Interviewer: What is the target?

Designer: It is the rod shape-determining protein MreB from Pseudomonadales, possibly just one domain of it.

Interviewer: Here is the target sequence: MRKALTVELYVKVATDTFRISLLSEPGREQSFRSTEVFTTRRLLVGEFSIAENCLKKAIASVVGKSLIPKSVAVVIHPEEMVDGGLSQVEERIYRELCYGAGARKVALWVGKDLSPSELRKLLDKV

And the starting nanobody: QVQLQESGGGLVQPGGSLRLSCAASGSIKNVILRGWYRQPPGKQREWVATISYTGNTRYADSVKGRFAISRDNAKNTVYLQMNDLKPEDTAVYYCNALTVEDDSWGQGTQVTVSS

This is the structural model for those sequences.
């Protein structure tokens, strides 16, 4: 039986920025600022294609090259413009952003930073 | 904002083919994704396929290799080509358009696969 390598990522979203860490290496967060603006006055992800391109490159950088096929799982955590909670459209935008950037499995979180064990629990429910 | 109209549903035998169409009108310039979903009898609506504005496609595992999503930008129309249809594909099929502010759905078209 052949097993695919699964890479689990914690992706935090802020103004024009993604901060990404591997769940296996929680203290090694990397920051990726978009070269083009994707945050608008009303929406943290207002320019979807710009955000998607940035996240795709960021995930590729963190995951690296491998001879073994990798399955990417993401917990996406918007840190701004979340007061009052997310609308259903906003929740879908974050999920579709991750899918478009190469994730196969996506969980959405809003709130305080989560520990690796909490992140894995969210991913297990997806 | 975005109005969607499905067509092309119907009754087909197992192993047959159908092509669904979804014409879009209204505020179509801001659409980032078009997609197809389906609701089988007695079940929740489930994702089938999406196509991004750049043309990238994604498919549910249950339809990979049998279904193909495509678009014609001149007609503002997205298609779902369904081949090798199975009784399990019986459902109401809905098309979808997503913008950063709005998630629009068509009325649905019935596909029935029965011998």
């Amino acid at each position: 039986m052949r097993k695919a390598l699964t890479v689990e990522l914690y992706v935090k979203v802020a103004t024009d920025t993604f901060r990404i860490s591997l769940l296996s290496e929680p203290g090694r967060e990397q920051s990726f600022r978009s070269t083009e603006v994707f945050t608008t006055r009303r929406l943290l992800v207002g320019e979807f294609s710009i955000a998607e391109n940035c996240l795709k490159k960021a995930i590729a950088s963190v995951v690296g090259k491998s001879l073994i096929p990798k399955s990417v799982a993401v917990v996406i955590h918007p840190e701004e413009m979340v007061d009052g909670g997310l609308s259903q459209v906003e929740e879908r935008i974050y999920r579709e952003l991750c899918y478009g950037a190469g994730a196969r499995k996506v969980a959405l979180w809003v709130g305080k930073d989560l520990s690796p064990s909490e992140l894995r629990k969210l991913l297990d429910k997806v | 904002q975005v109005q969607l109209q499905e067509s092309g549903g119907g009754l087909v035998q197992p192993g047959g083919s159908l092509r669904l169409s979804c014409a879009a009108s209204g505020s179509i310039k801001n659409v980032i994704l078009r997609g197809w979903y389906r609701q089988p009898p007695g079940k929740q609506r489930e994702w089938v396929a999406t196509i991004s504005y750049t043309g990238n496609t994604r498919y549910a595992d249950s339809v990979k290799g049998r279904f193909a999503i495509s678009r014609d930008n001149a007609k503002n129309t997205v298609y779902l080509q369904m081949n090798d249809l199975k009784p399990e594909d019986t459902a109401v099929y809905y098309c979808n358009a997503l913008t950063v502010e709005d998630d629009s759905w068509g009325q649905g078209t019935q596909v029935t696969v029965s011998s």

Where is the site?

Designer: It spans target helix residues F48, S49, E52, N53, V89, R92, I93, E96, Y99 and G100, and loop residues R42, L43, V45 and G46. Numbering is sequential along each chain. Substitutions are always in the nanobody, and the residues they touch are the target's. All structures and binding effects are computed from modelled interfaces, not measured.

Interviewer: Each candidate is compared with the parent, the best design so far. First come I32P, Y53L, R58Q and D102E. In CDR1, I32 packs against F48. In CDR2, Y53 hydrogen-bonds to S49, while R58 salt-bridges E96 and rests on Y99. In CDR3, D102 grazes V89. Characterise the effect.

Designer: Unfavourable: predicted binding suffers greatly, and no reliable pose emerges. Losing the hydroxyl and the positive charge may contribute, as may proline's backbone constraint.

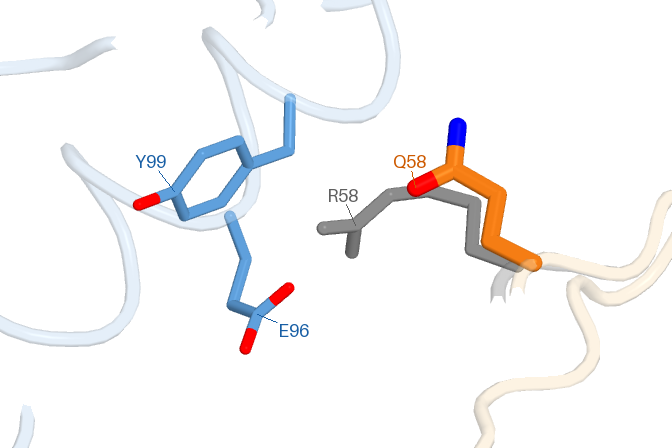
R58Q overlaid on the parent's pose near E96 and Y99, with the old side chain gray, the new orange and target residues blue. These views use one predicted model apiece and draw its polar contacts as dashes; the discussion ignores those that don't recur across predictions.

Interviewer: Are I32V, N56S, L98F and D102N harmful or helpful? CDR3's L98 lies against R92 and I93, and CDR2's N56 brushes K56. I32 meets F48, and D102 skims V89.

Designer: Very harmful, the prediction suggests. The placement is uncertain, but shrinking one nonpolar contact while enlarging another could upset the fit.

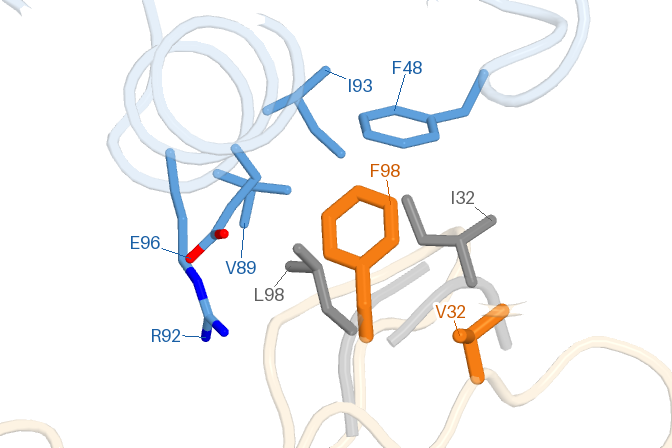
L98F and I32V overlaid on the parent's pose near F48, R92 and I93.

Interviewer: Tell me whether I32R, L33W, Y53F and T99S tend to improve or spoil binding. I32 and Y53 meet F48 and S49 respectively, CDR1's L33 packs against E96, and CDR3's T99 grazes V89 and I93.

Designer: They tend to spoil it badly in the model, leaving no dependable pose. Charge beside F48 or bulk beside E96 might be responsible.

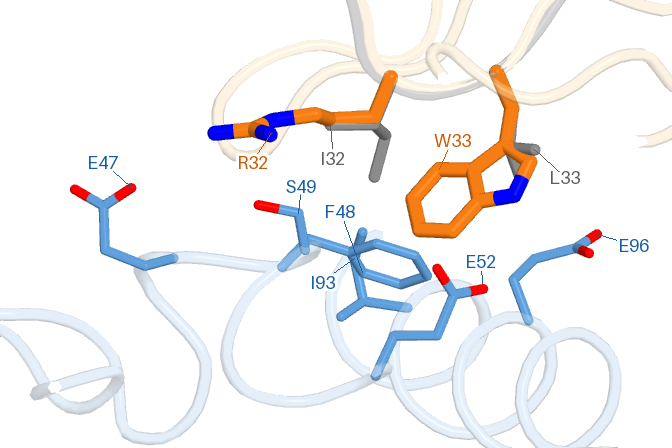
L33W and I32R overlaid on the parent's pose near F48 and E96.

Interviewer: Characterise I32L, L33W, N96G and L98G. CDR3's N96 hydrogen-bonds to R92, and the others cover F48, E96, R92 and I93.

Designer: Strongly unfavourable, as computed, with the complex unresolved. Glycines remove side-chain contacts and may loosen CDR3, though I cannot single them out.

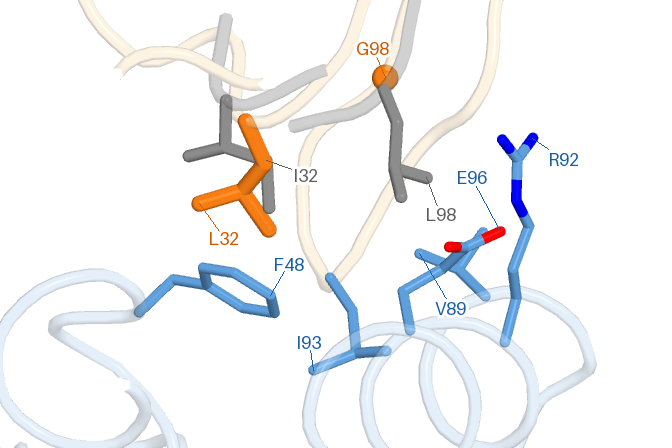
I32L and L98G overlaid on the parent's pose near F48, R92 and I93.

Interviewer: Are T54R and D102E harmful or helpful? CDR2's T54 has no steady contact, and D102 only skims V89.

Designer: Helpful, by prediction, and this becomes the parent. R54 salt-bridges target E52 and hydrogen-bonds to N53, despite the like charge of K56 nearby. The nanobody's Y53 gains packing on F48 and a hydrogen bond to E52. E102 remains peripheral, so I suspect arginine's reach and charge, although neither substitution is isolated.

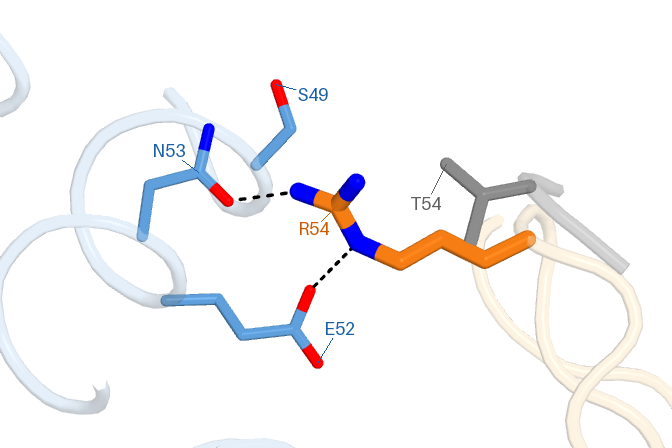
T54R beside target S49, E52 and N53.

Interviewer: Do I32A and L33N improve or spoil binding? The old residues lean on F48 and E96.

Designer: They are expected to spoil it severely. No trustworthy pose appears, perhaps because too much nonpolar surface leaves CDR1.

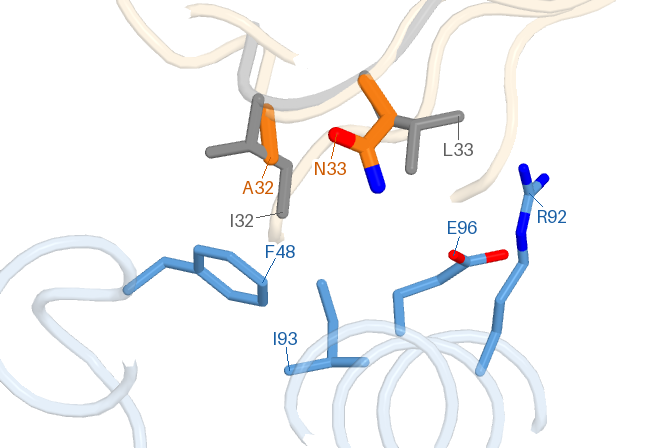
I32A and L33N overlaid on the parent's pose near F48 and E96.

Interviewer: Characterise I32S, Y53R, V100D and E101Y. I32 and Y53 share F48, and Y53 also engages S49 and E52. In CDR3, V100 packs against L43 and I93, and E101 salt-bridges R42.

Designer: Unfavourable: modelled binding falls sharply, without a settled pose. Polar and charged groups probably suit the nonpolar patch poorly, and tyrosine cannot keep the salt bridge.

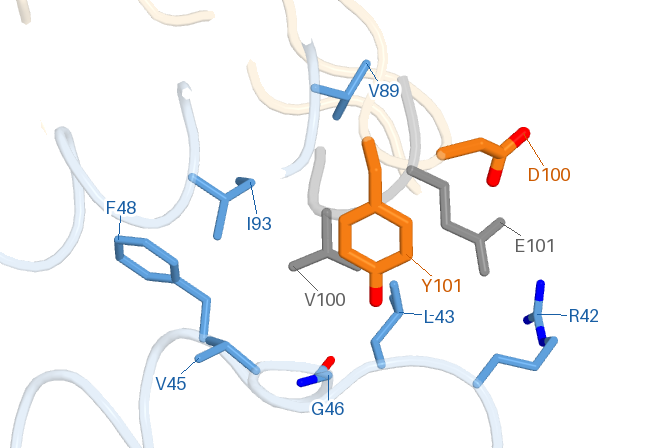
E101Y and V100D overlaid on the parent's pose near R42, L43 and I93.

Interviewer: Are K29S and V100L harmful or helpful? CDR1's K29 has no lasting contact, and V100 sits on L43 and I93.

Designer: Neither, apparently, in the prediction, so the parent stays. S29 makes no steady contact either. L100 additionally reaches G46 and F48, but the wider contact brings no evident gain.

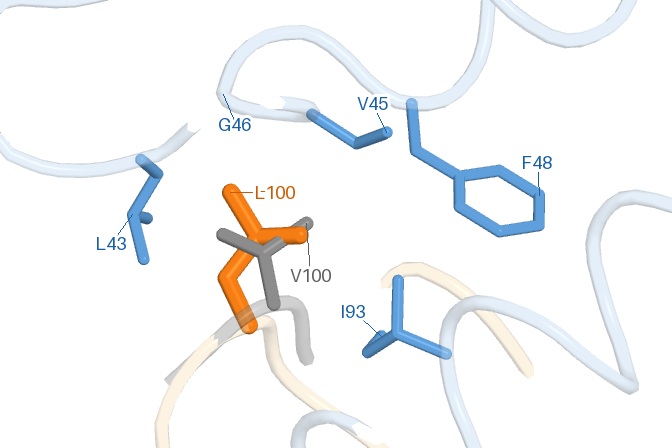
V100L among target L43, G46, F48 and I93.

Interviewer: Do I32L, Y53F, E101D and D103N improve or spoil binding? I32 meets F48, Y53 hydrogen-bonds to E52, E101 pairs with R42, and CDR3's D103 packs and pairs with R92.

Designer: They spoil predicted binding considerably, and the pose is doubtful. Each looks conservative, yet together they alter a shape, remove a hydroxyl, shorten an acid and erase a charge, which may add up.

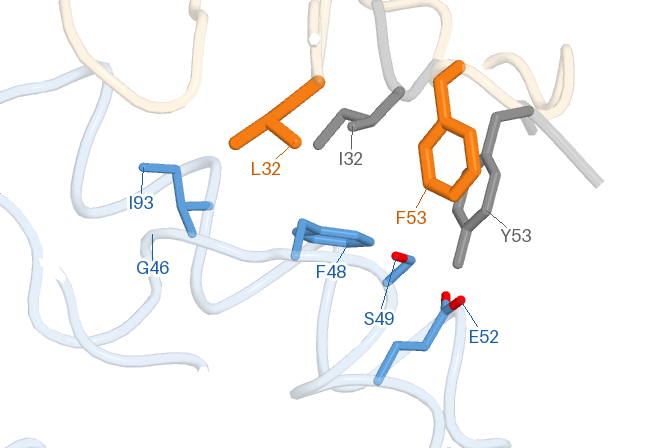
Y53F and I32L near target F48, S49 and E52.

Interviewer: Characterise L33A alone. The leucine packs against E96.

Designer: Favourable: predicted binding improves, and we carry it forward. A33 only brushes E96, while the nanobody's I32 gains I93 and its framework Y37 loses a hydrogen bond to R92. A smaller side chain may ease crowding beside the target's glutamate.

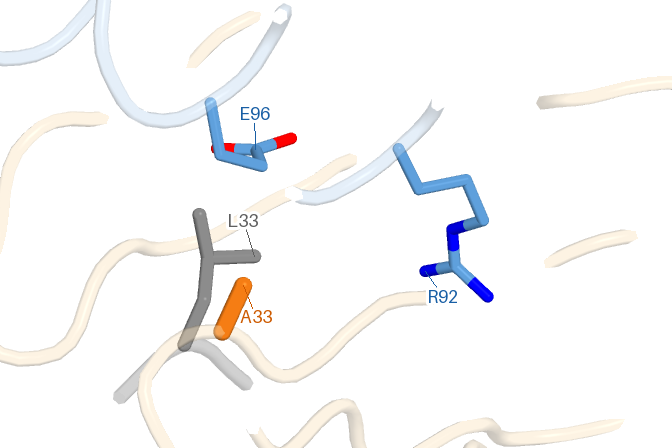
L33A beside target R92 and E96.

Interviewer: Are R34T, S52N, N56L and V100L harmful or helpful? V100 now touches L43, F48 and I93. CDR1's R34 and CDR2's S52 and N56 have no steady contacts.

Designer: Helpful, as modelled, giving a new parent. L100 adds G46, N52 grazes target E52 and G100, L56 grazes Y99 and G100, and T34 stays out of contact. Y37 regains its bond to R92, while I32 loses I93. V100L brought no gain alongside K29S, so these contacts leave the cause open.

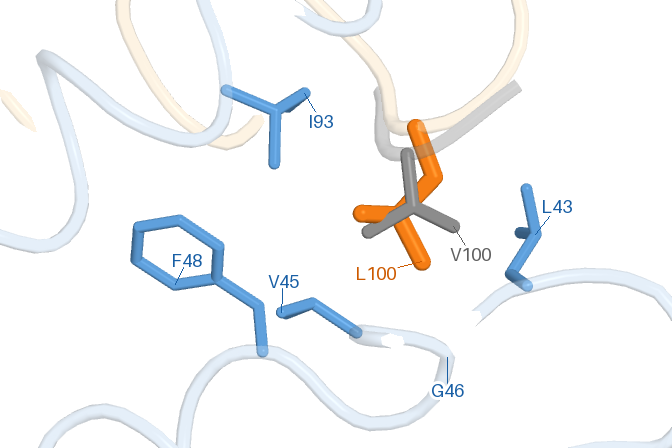
V100L beside target L43, G46, F48 and I93.

Interviewer: Do L98Y and L100V improve or spoil binding? L98 lies on R92, I93 and E96, and L100 on L43, G46, F48 and I93.

Designer: They spoil it greatly, by prediction. Y98 keeps R92 and I93 and hydrogen-bonds to E96, while V100 loses G46. Y37 loses its bond to R92, although I32, R54 and D103 gain packing. The contacts hardly explain such a drop, but the tyrosine ring may fit poorly.

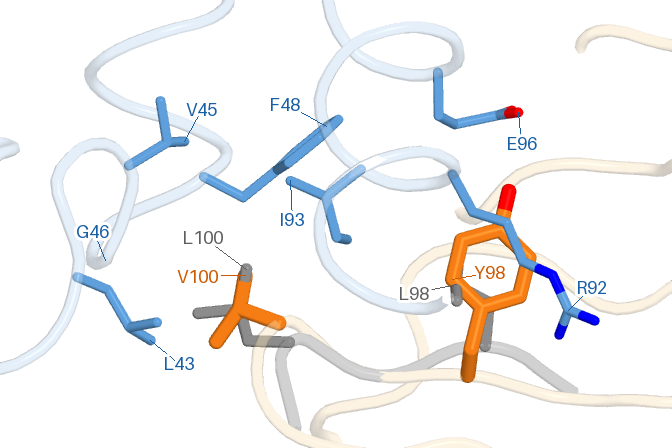
L100V and L98Y near target F48, R92, I93 and E96.

Interviewer: Characterise L56T, L98N, L100T and D103G. L56 skims Y99 and G100, the other leucines flank I93, and D103 pairs with R92.

Designer: Very unfavourable in the model, which finds no convincing placement. Giving up both nonpolar packing and a salt bridge is a plausible cause.

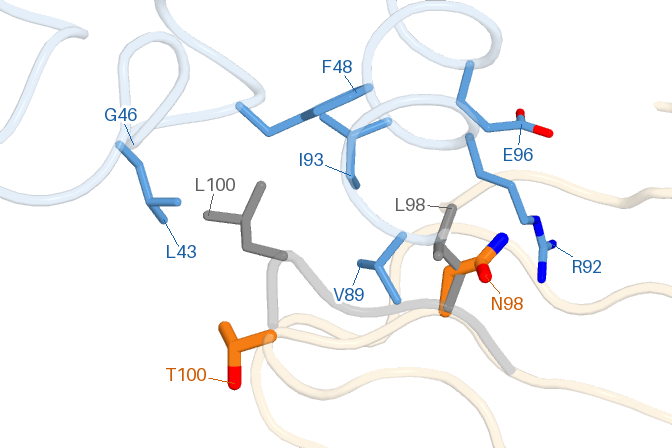
L100T and L98N overlaid on the parent's pose near L43, F48 and I93.

Interviewer: Is T99Y harmful or helpful? The threonine just brushes V89 and I93.

Designer: Neither, as predicted, and it is not kept. The nanobody's new tyrosine also just brushes them, while I32 picks up I93 and E101 picks up L43. This position probably faces mostly away.

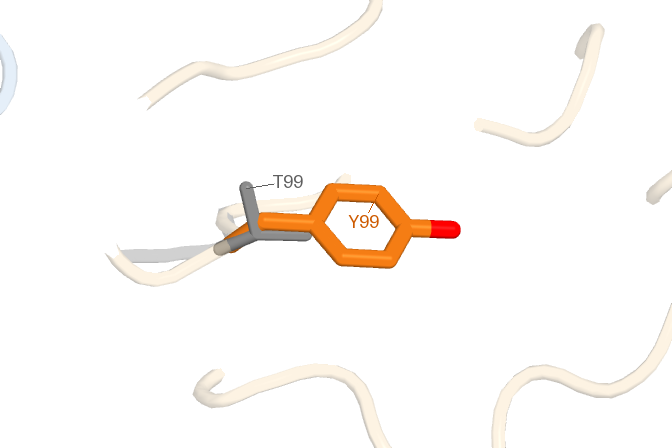
T99Y, with no target residue close enough to draw.

Interviewer: Do Y53F, R58H, N96S and D103P improve or spoil binding? Y53 bonds to E52, R58 pairs with E96, and N96 and D103 hold R92.

Designer: They are computed to spoil it heavily, with no secure pose. Disturbing polar partners across the site at once may be too much.

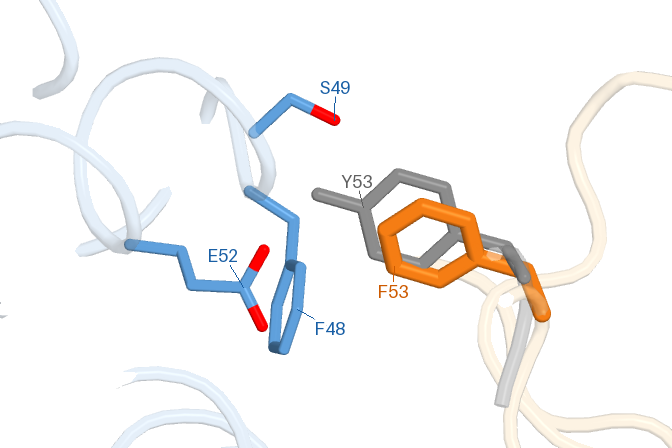
Y53F beside target F48, S49 and E52.

Interviewer: Characterise D103E. The aspartate salt-bridges R92.

Designer: Neutral: predicted binding is essentially unaltered, and the parent stands. E103 keeps the bridge, though A33 loses the packing it has on E96 in this parent, and Y37 its bond to R92. Charge seems to matter more than length here.

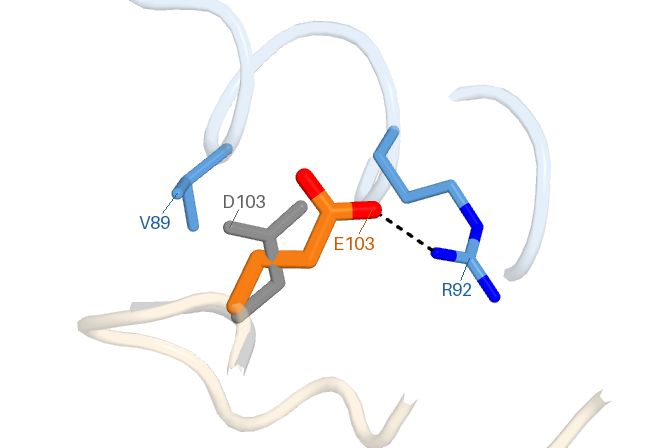
D103E beside target V89 and R92.

Interviewer: Are N30G, A33V, N52S and L100V harmful or helpful? CDR1's N30 has no steady contact, A33 meets E96, N52 grazes E52 and G100, and L100 covers the patch around F48.

Designer: Neither, the model suggests, so they are dropped. G30 and S52 make no steady contact, V33 keeps E96, and V100 keeps only L43 and I93. L56 gains packing on target Y99, and R58 a hydrogen bond to it. Valine's tolerance at 100 here points towards L98Y in the earlier drop.

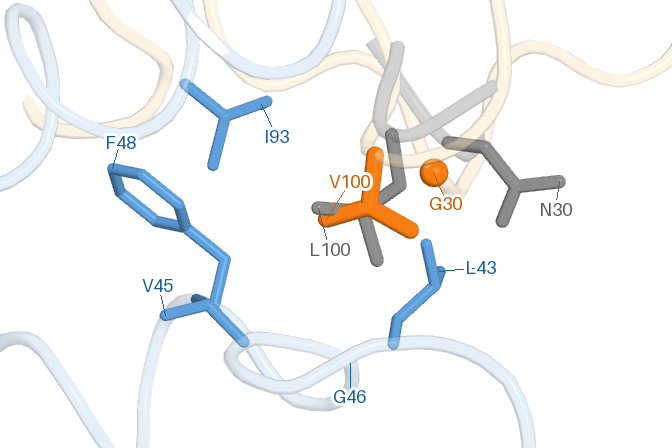
L100V and N30G, with target L43, G46, F48 and I93.

Interviewer: Do R54F and N96F improve or spoil binding? R54 engages E52 and N53, and N96 bonds to R92.

Designer: They spoil predicted binding markedly, and the pose is unreliable. Phenylalanine can supply neither the charge nor the hydrogen bonds, which likely matters.

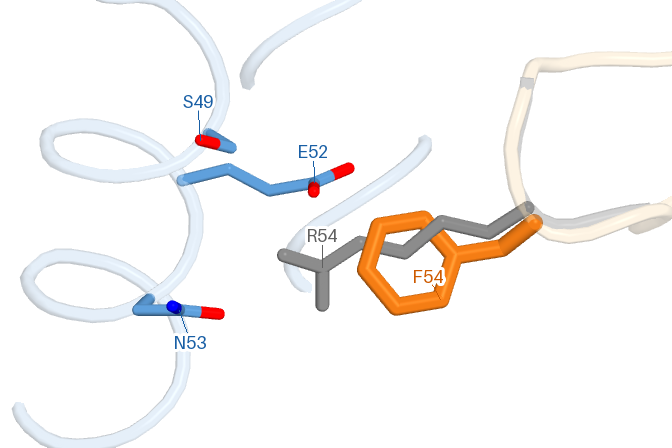
R54F overlaid on the parent's pose near S49, E52 and N53.

Interviewer: Which design is best overall?

Designer: The one carrying L33A, R34T, S52N, T54R, N56L, V100L and D102E. It is predicted to bind far better than the start, with a confidently modelled interface.

Its sequence is: QVQLQESGGGLVQPGGSLRLSCAASGSIKNVIATGWYRQPPGKQREWVATINYRGLTRYADSVKGRFAISRDNAKNTVYLQMNDLKPEDTAVYYCNALTLEEDSWGQGTQVTVSS

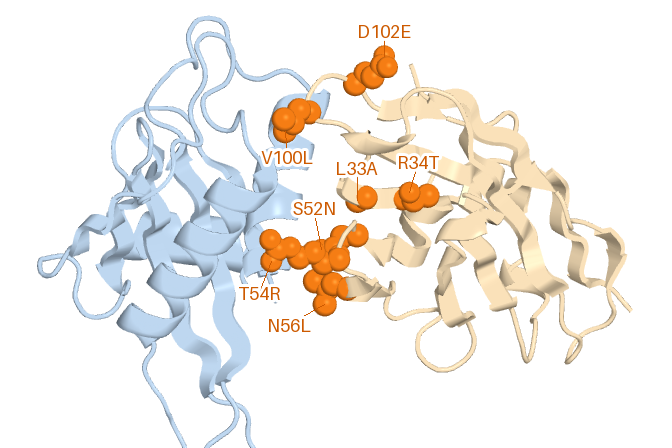
The final complex, with the target pale blue, the binder pale orange and changed side chains as orange spheres.

Interviewer: What does this target want from a binder?

Designer: The predictions favor aliphatic side chains over the target's L43, F48 and I93, supplied by the nanobody's I32, L98 and leucine or valine at 100. Around that patch they favor complementary charges: R54 for target E52, R58 for E96, and either acid at 103 for R92. The nanobody's Y37 and N96 also hydrogen-bond to R92, and its Y53 offers a ring to F48 and a hydroxyl to E52. Position 33 does best small, with alanine the only gain traced to a single substitution.

They argue against polar replacements on the nonpolar patch, aromatic rings at 98, tryptophan at 33 and stripping the target's charged residues of their partners. Those warnings come from combined substitutions, so each individual position's share remains an inference.